# Shaping a nanobody against ribosomal protein bS6

The starting design was a nanobody modelled against the strands and neighbouring loops of bS6, a protein of the bacterial small ribosomal subunit.

Target sequence: MRKYELMLILNPELGDAGAATLLAEVKTELEAVGTKIDKEDIWGVKDLAYKINNSKTGYYVLFNLSLEKGDFFAVTNHFNLKKDIWRNMFVRLED

Starting nanobody: EVQLVESGGGLVQAGGSLRLSCVASGIDVELVYMAWYRQPPGNERDWVATIFGDYIRYADSVKGRFTVSRDNAKNTLYLQMNSLEPEDTATYYCWDFEHQIWGQGTLVTVSS

Computed backbone of the complex, before any changes:
């Protein structure tokens, strides 16, 4: 079972309720490709080092994930199409 | 304009130490999710460590030997590498998640 971190920056204007709705979609897509969600760590609204979409803040979420087979290529493509997911990055941790 | 410049690489004997620097411009390193990666010769980039605020994580292969730190006054991220092994030979890169940019890399060669 391979371990990953997924860091997201979401549109902070969503608020906690809007972020929760978007994260439900994110979790559904992760599970659809066989991902086990080991931890969801909501960091909330944080200052950005530079503006994204003319905003000085972003809504940060960290996932710890496990995947036995495959990769996140298709999921990354879907996340890149979601206007309220401003940044996403999967980091493969060592086994 | 965001730029990351790594330095401090070189040739070192096994068991030795090096400190790598990543000097940033155009961002505050204190406010940025940053990471160190390394690319061994002929291999893919591997994650080494992450730092964001008080959040710090290390790859298991370097845990206890490598330490990430920052100097906010110099806007610099450091990677202190101790107890180096030949398997640590790689080009080391710093990464800025928000801008999705890499530095140019700095080569570390560990001889046996």
């Amino acid at each position: 079972m391979r371990k990953y971190e997924l860091m997201l920056i979401l549109n902070p204007e969503l608020g906690d309720a809007g972020a929760a709705t978007l994260l439900a979609e994110v979790k559904t897509e992760l599970e659809a490709v066989g991902t086990k969600i080991d931890k969801e760590d909501i960091w909330g609204v944080k200052d950005l080092a530079y503006k994204i979409n003319n905003s000085k803040t972003g809504y940060y979420v960290l996932f710890n994930l496990s995947l036995e087979k495959g990769d996140f290529f298709a999921v990354t493509n879907h996340f890149n199409l979601k206007k309220d997911i401003w940044r996403n990055m999967f980091v493969r941790l060592e086994d | 304009e965001v730029q990351l410049v790594e330095s401090g690489g070189g040739l070192v004997q096994a068991g030795g130490s090096l400190r790598l620097s990543c000097v940033a411009s155009g961002i505050d390193v204190e406010l940025v999710y940053m990471a160190w990666y390394r690319q061994p010769p002929g291999n893919e980039r591997d994650w080494v460590a992450t730092i964001f605020g008080d959040y710090i994580r290390y790859a298991d292969s370097v845990k206890g030997r490598f330490t990430v730190s920052r100097d906010n006054a110099k806007n610099t991220l450091y990677l202190q590498m101790n107890s180096l092994e030949p398997e640590d030979t790689a080009t080391y890169y710093c990464w800025d998640f928000e801008h999705q940019i890499w530095g140019q890399g700095t080569l570390v060669t560990v001889s046996s």

Structures and binding changes all came from computer prediction, not laboratory measurement. Numbering runs sequentially along each chain, without an antibody scheme.

The binder's Tyr33 and Tyr55 hydrogen-bonded to target Glu5, and its Arg57 formed a salt bridge with the same residue. Of the three binding loops, CDR1 rested on target Ala49, CDR2 covered target Trp43, Tyr60 and Leu62, and CDR3 reached from target Tyr50 to Met89. The framework added contacts with target Met89, Val91, Leu93 and Glu94. This design was the first running best, and each candidate was built from the running best of its time.

## CDR1 and the target's strands

The first candidate changed aspartate 28 to methionine, leucine 31 to valine and valine 32 to tryptophan. The aspartate had grazed target Ala49, while the other two packed against it. The candidate ranked far worse and was discarded. It had no reliable binding pose, so contacts could not explain the loss.

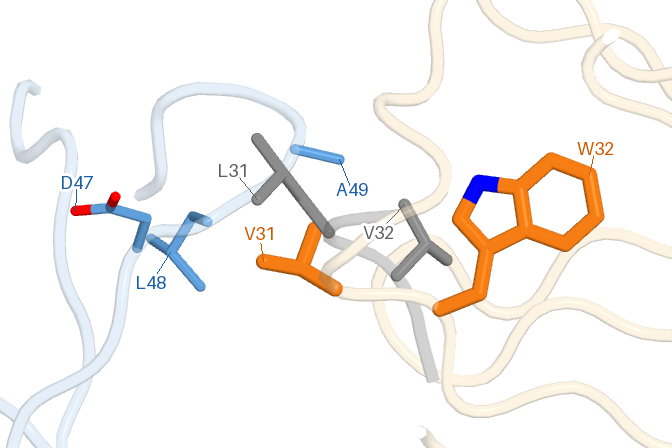
Leucine 31 to valine and valine 32 to tryptophan near target Ala49, with old side chains gray, new ones orange and target residues blue. Here and below, any dashes link polar atoms that lie close in one sampled model; a bond that most other predictions lack is treated as absent in the text.

Next, valine 32 to tryptophan, beside target Ala49, was paired with arginine 57 to lysine, at the salt bridge to target Glu5. Predicted affinity fell sharply, and no dependable pose emerged. Lysine keeps the charge but lacks arginine's broad hydrogen-bonding group, which may have mattered, although both candidates so far also shared the tryptophan.

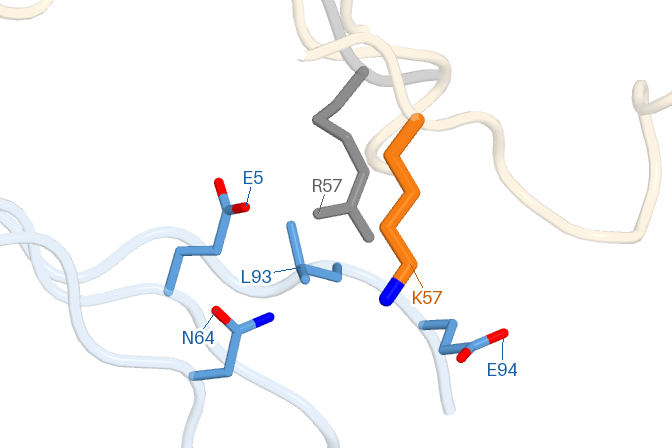
Arginine 57 to lysine near target Glu5 and Asn64.

The third candidate combined leucine 31 to valine, against target Ala49, with phenylalanine 97 to valine in CDR3. The ring had touched target Met7, Ile9, Arg87, Asn88 and Met89. This candidate ranked better and became the running best.

The binder shifted, with Val31 still on target Ala49 and Val97 on target Met89 and Val91. Its Tyr33 gained packing on that same pair, and its Tyr37 hydrogen-bonded to the backbone of target Arg92. In exchange, binder Ile27 and Val32 left target Ala49, and binder Trp47 left target Val91. Removing the bulky ring plausibly let the nanobody settle differently on the strands, though neither change was tested alone.

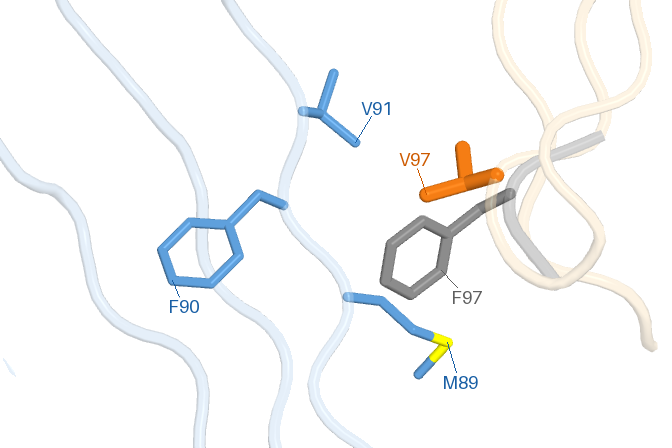
Phenylalanine 97 to valine near target Met89 and Val91, with the old binder overlaid on the new pose.

Tyrosine 33 to arginine, threonine 50 to isoleucine and tyrosine 55 to isoleucine followed. Both tyrosines had hydrogen-bonded to target Glu5, which the threonine only brushed. The result was a large predicted loss, with no trustworthy placement. Losing both bonds and the rings' packing was a likely cause.

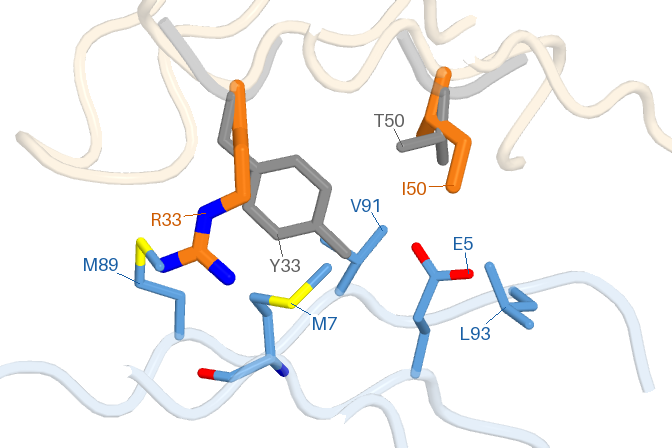
Tyrosine 33 to arginine and threonine 50 to isoleucine, overlaid on the earlier pose near target Glu5 and Val91.

Another candidate changed valine 31 to leucine and valine 32 to threonine. The former had rested on target Ala49, while the latter had no steady partner. It was superior by the score, and both changes were carried forward. Leu31 packed against target Ala49 and Thr32 skimmed it, too small a difference to explain the gain.

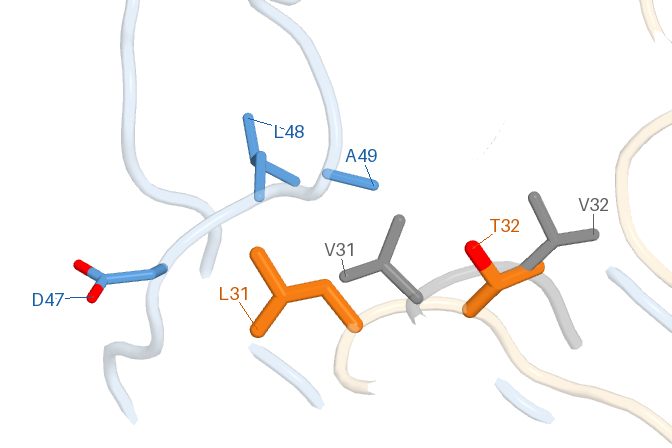
Valine 31 to leucine and valine 32 to threonine beside target Asp47, Leu48 and Ala49.

## CDR2 and the surface around target Trp43

Tyrosine 55 to leucine came with arginine 57 to glutamine. Both old residues had engaged target Glu5, the tyrosine also covering target Trp43 and Leu62, and the arginine hydrogen-bonding to target Asn64. The pair was predicted to diminish binding greatly and left the pose uncertain, perhaps because the target's carboxylate lost both a hydroxyl partner and a countercharge.

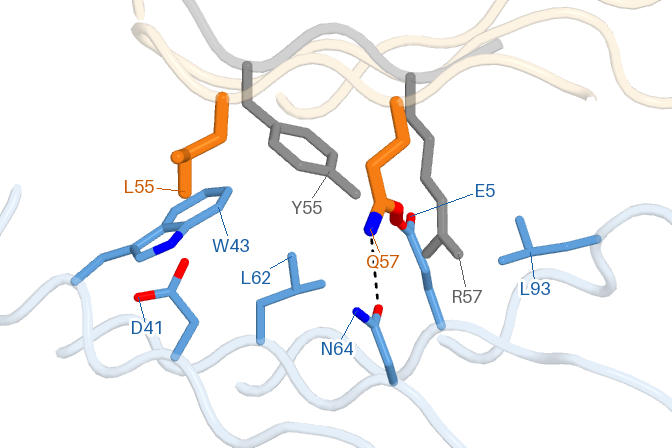
Tyrosine 55 to leucine and arginine 57 to glutamine near target Glu5, Trp43 and Asn64.

The next changes were leucine 31 to serine, phenylalanine 52 to glutamate and arginine 57 to leucine. On the target, the leucine had touched Ala49, the phenylalanine Met7, Trp43 and Tyr60, and the arginine Glu5 and Asn64. The candidate ranked far worse and could not be placed reliably. An acid on a hydrophobic patch and a missing salt bridge were both plausible costs.

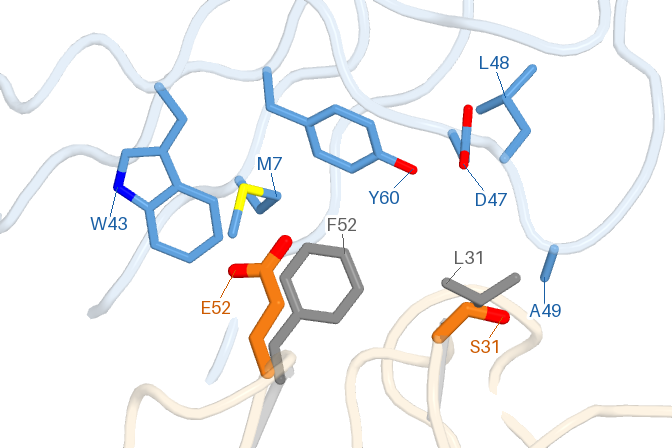
Phenylalanine 52 to glutamate and leucine 31 to serine, overlaid on the earlier pose near target Trp43 and Ala49.

Then came leucine 31 to valine, threonine 32 to tryptophan and phenylalanine 52 to leucine. The first two sat by target Ala49, and the phenylalanine spanned target Met7, Trp43 and Tyr60. Predicted affinity rose sharply, making this the running best.

Val31 kept the contact with target Ala49, Trp32 covered target Ala49 and Tyr50, and Leu52 packed only against target Trp43. Binder Glu98 lost its packing on target Arg87. The broad indole may have improved coverage of the target loop. Since Trp32 had also appeared in two losing candidates, any benefit probably depended on its surroundings, such as the smaller residues now at binder positions 52 and 97.

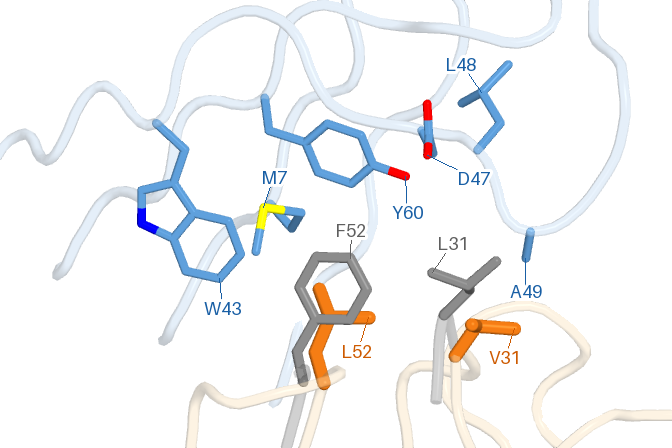
Phenylalanine 52 to leucine and leucine 31 to valine near target Trp43, Ala49 and Tyr60.

## The strand face around target Met7 and Val91

Tyrosine 33 to glutamate was tried with threonine 50 to serine. The tyrosine had bonded to target Glu5 and lain across Met7, Met89 and Val91, while the threonine lightly touched target Glu5, Val91 and Leu93. The candidate was far inferior by the score, with an unresolved pose. Repulsion between the new glutamate and target Glu5 may have contributed.

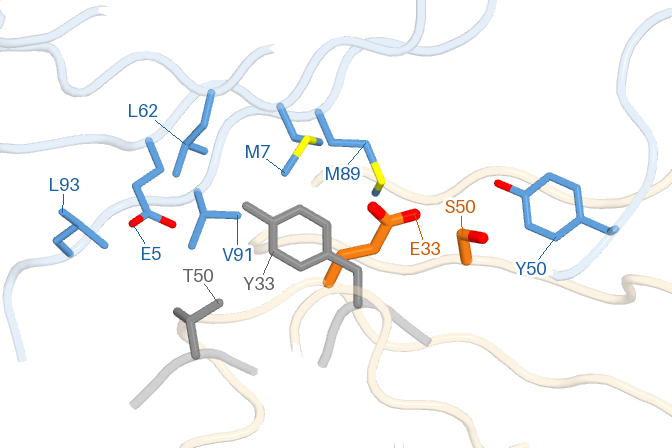
Tyrosine 33 to glutamate and threonine 50 to serine near target Glu5, Met7 and Val91.

Leucine 52 to phenylalanine and valine 97 to isoleucine altered residues resting on target Trp43 and Val91, respectively. A large predicted loss followed. Phe52 reached target Met7, Trp43 and Tyr60 again, and Ile97 stayed on target Val91, so the contacts gave no clear explanation. Extra bulk may have fitted poorly in a binder carrying Trp32. Touching more of the target did not guarantee a better rank.

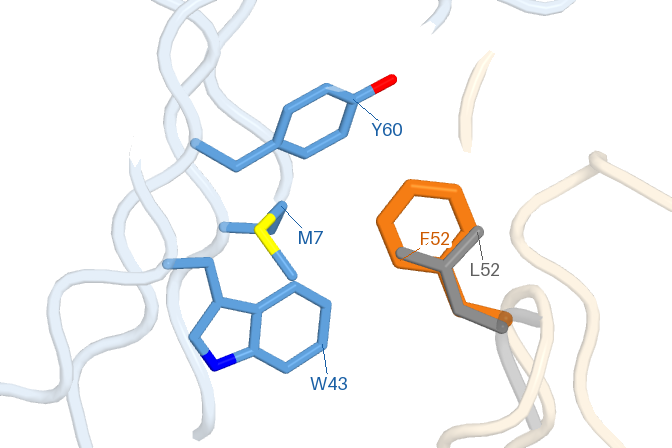
Leucine 52 to phenylalanine beside target Met7, Trp43 and Tyr60.

The following candidate changed tyrosine 33 to phenylalanine, at the hydrogen bond to target Glu5, and valine 97 to threonine, against target Val91. It ranked far worse and lacked a convincing pose. Both changes roughly preserved shape, which pointed to polarity: one removed a bonding hydroxyl, and the other put a hydroxyl at a hydrophobic contact.

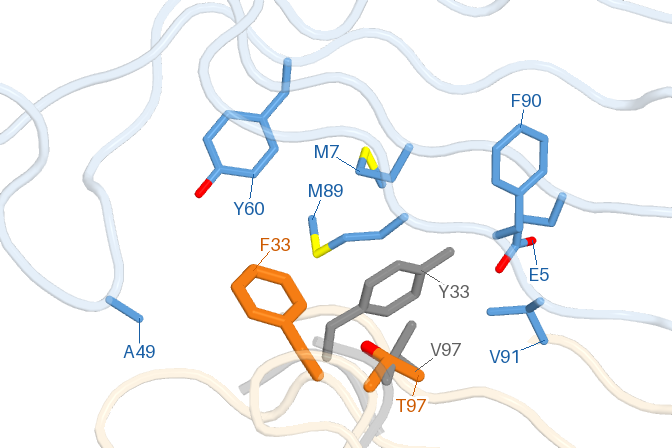
Tyrosine 33 to phenylalanine and valine 97 to threonine, overlaid on the earlier pose near target Glu5 and Val91.

## The polar contacts at target Glu5 and Arg87

Tyrosine 55 to leucine, beside target Glu5 and Trp43, was next combined with glutamate 98 to phenylalanine. The glutamate had formed a salt bridge with target Arg87, hydrogen-bonded to target Tyr50 and touched target Met89. Predicted affinity dropped steeply, and the placement was unreliable. Neither new side chain could supply the old polar bonds, a likely reason.

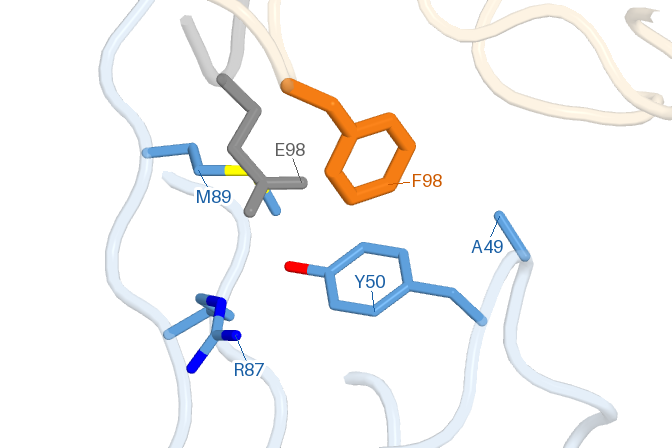
Glutamate 98 to phenylalanine, overlaid on the earlier pose near target Tyr50 and Arg87.

Tyrosine 33 to arginine, leucine 52 to tyrosine and arginine 57 to valine came together. The leucine had met target Trp43, and the others target Glu5. The candidate was far inferior by the score, without a settled pose. An arginine at position 33 apparently could not stand in for the original arrangement.

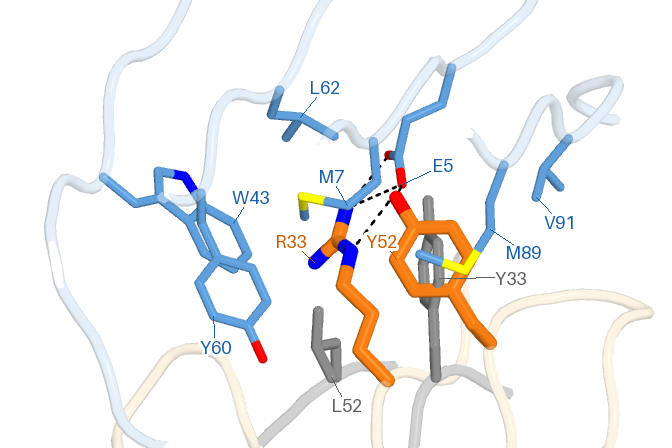
Tyrosine 33 to arginine and leucine 52 to tyrosine near target Glu5 and Trp43.

Threonine 50 to isoleucine accompanied glutamate 98 to arginine. The threonine had grazed target Glu5, Val91 and Leu93, and the glutamate had paired with target Arg87. The candidate ranked far worse. It adopted a different pose, with binder Ile50 on target Ala49 and Tyr50, and binder Arg98 on target Trp43. Facing target Arg87 with a like charge may have disfavored the earlier orientation.

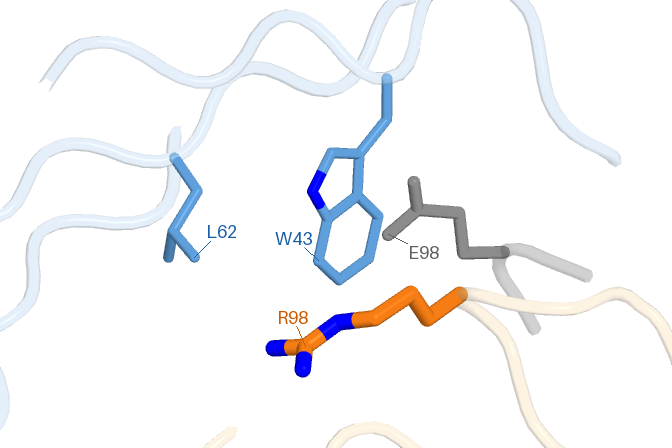
Glutamate 98 to arginine near target Trp43 and Leu62, with the old binder overlaid on the new pose.

Tyrosine 33 to arginine and tyrosine 55 to proline replaced both hydroxyl partners of target Glu5. The predicted loss was large, and no credible pose remained. Besides the loss of those bonds, proline may have strained the CDR2 backbone.

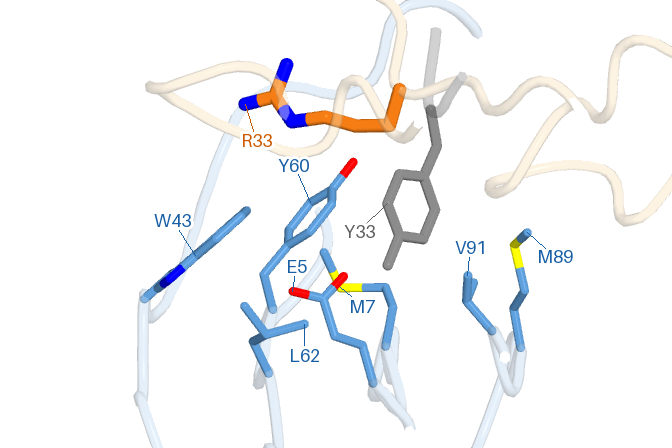
Tyrosine 33 to arginine near target Glu5, Met7 and Met89.

Leucine 52 to glutamine, at target Trp43, was joined by arginine 57 to leucine, at target Glu5 and Asn64. These changes were predicted to diminish binding greatly and left the binder's position in doubt. Each seemed mismatched, bringing a polar group to an aromatic surface or a hydrocarbon to a charged site.

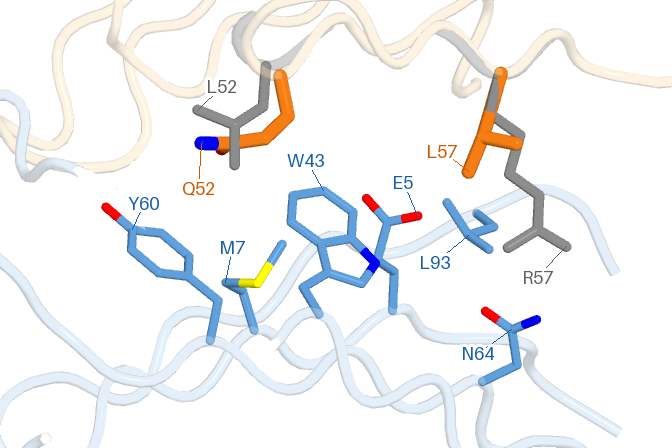
Leucine 52 to glutamine and arginine 57 to leucine, overlaid on the earlier pose near target Glu5, Trp43 and Asn64.

Tyrosine 33 to threonine and glutamate 98 to aspartate altered partners of target Glu5 and Arg87, respectively. Predicted affinity fell a long way, with no firm pose. The hydroxyl and the acid both survived, but on shorter side chains that perhaps could not reach.

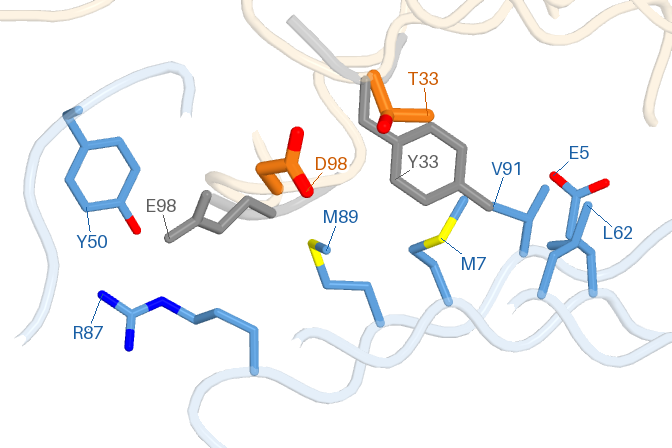
Tyrosine 33 to threonine and glutamate 98 to aspartate, overlaid on the earlier pose near target Glu5 and Arg87.

Another candidate changed tyrosine 33 to phenylalanine, leucine 52 to asparagine and tyrosine 55 to glutamine. The tyrosines had bonded to target Glu5, and positions 52 and 55 had covered target Trp43. It ranked far worse and gave no dependable complex, probably because hydrogen bonding and hydrophobic packing suffered together.

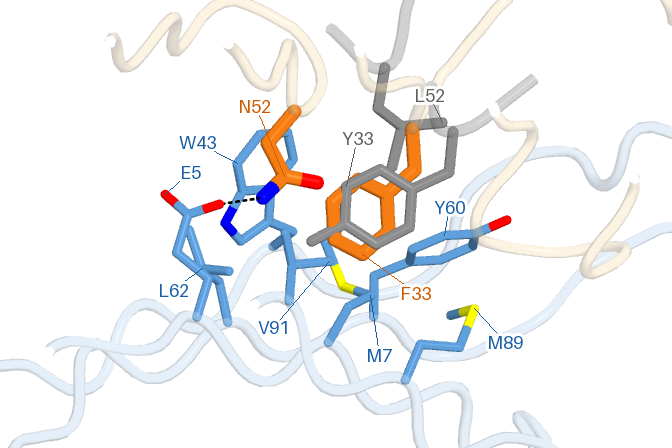
Tyrosine 33 to phenylalanine and leucine 52 to asparagine near target Glu5, Met7 and Trp43.

## The whole interface

The overall best was the eighth candidate, which ranked far better than the start and had a confidently predicted interface. Its net changes were leucine 31 to valine, valine 32 to tryptophan, phenylalanine 52 to leucine and phenylalanine 97 to valine.

Final nanobody: EVQLVESGGGLVQAGGSLRLSCVASGIDVEVWYMAWYRQPPGNERDWVATILGDYIRYADSVKGRFTVSRDNAKNTLYLQMNSLEPEDTATYYCWDVEHQIWGQGTLVTVSS

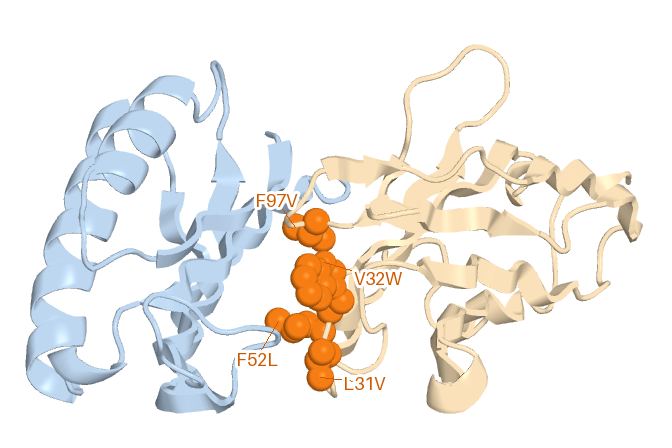
The final complex, with the target pale blue, the binder pale orange and side chains that differ from the start as orange spheres.

The predictions favored a binder that surrounded target Glu5 with Tyr33, Tyr55 and Arg57, and met target Tyr50 and Arg87 with Glu98. The tyrosines offered both hydroxyls for bonding and rings for packing. Every candidate that altered any of these binder residues ranked far worse, although none isolated a single change.

Around that core, the predictions favored hydrophobic side chains of particular sizes in combination: Val31 and a broad Trp32 on the target's Ala49 loop, Leu52 on target Trp43, and a compact Val97, alongside Trp95, on target Val91. Framework Tyr37 and Trp47 met the target's Arg92 to Glu94 stretch. The choices to avoid, by the same predictions, were removing, shortening or reversing the charge of the polar partners, placing polar residues at binder positions 52 or 97, and enlarging those two together with Trp32 present.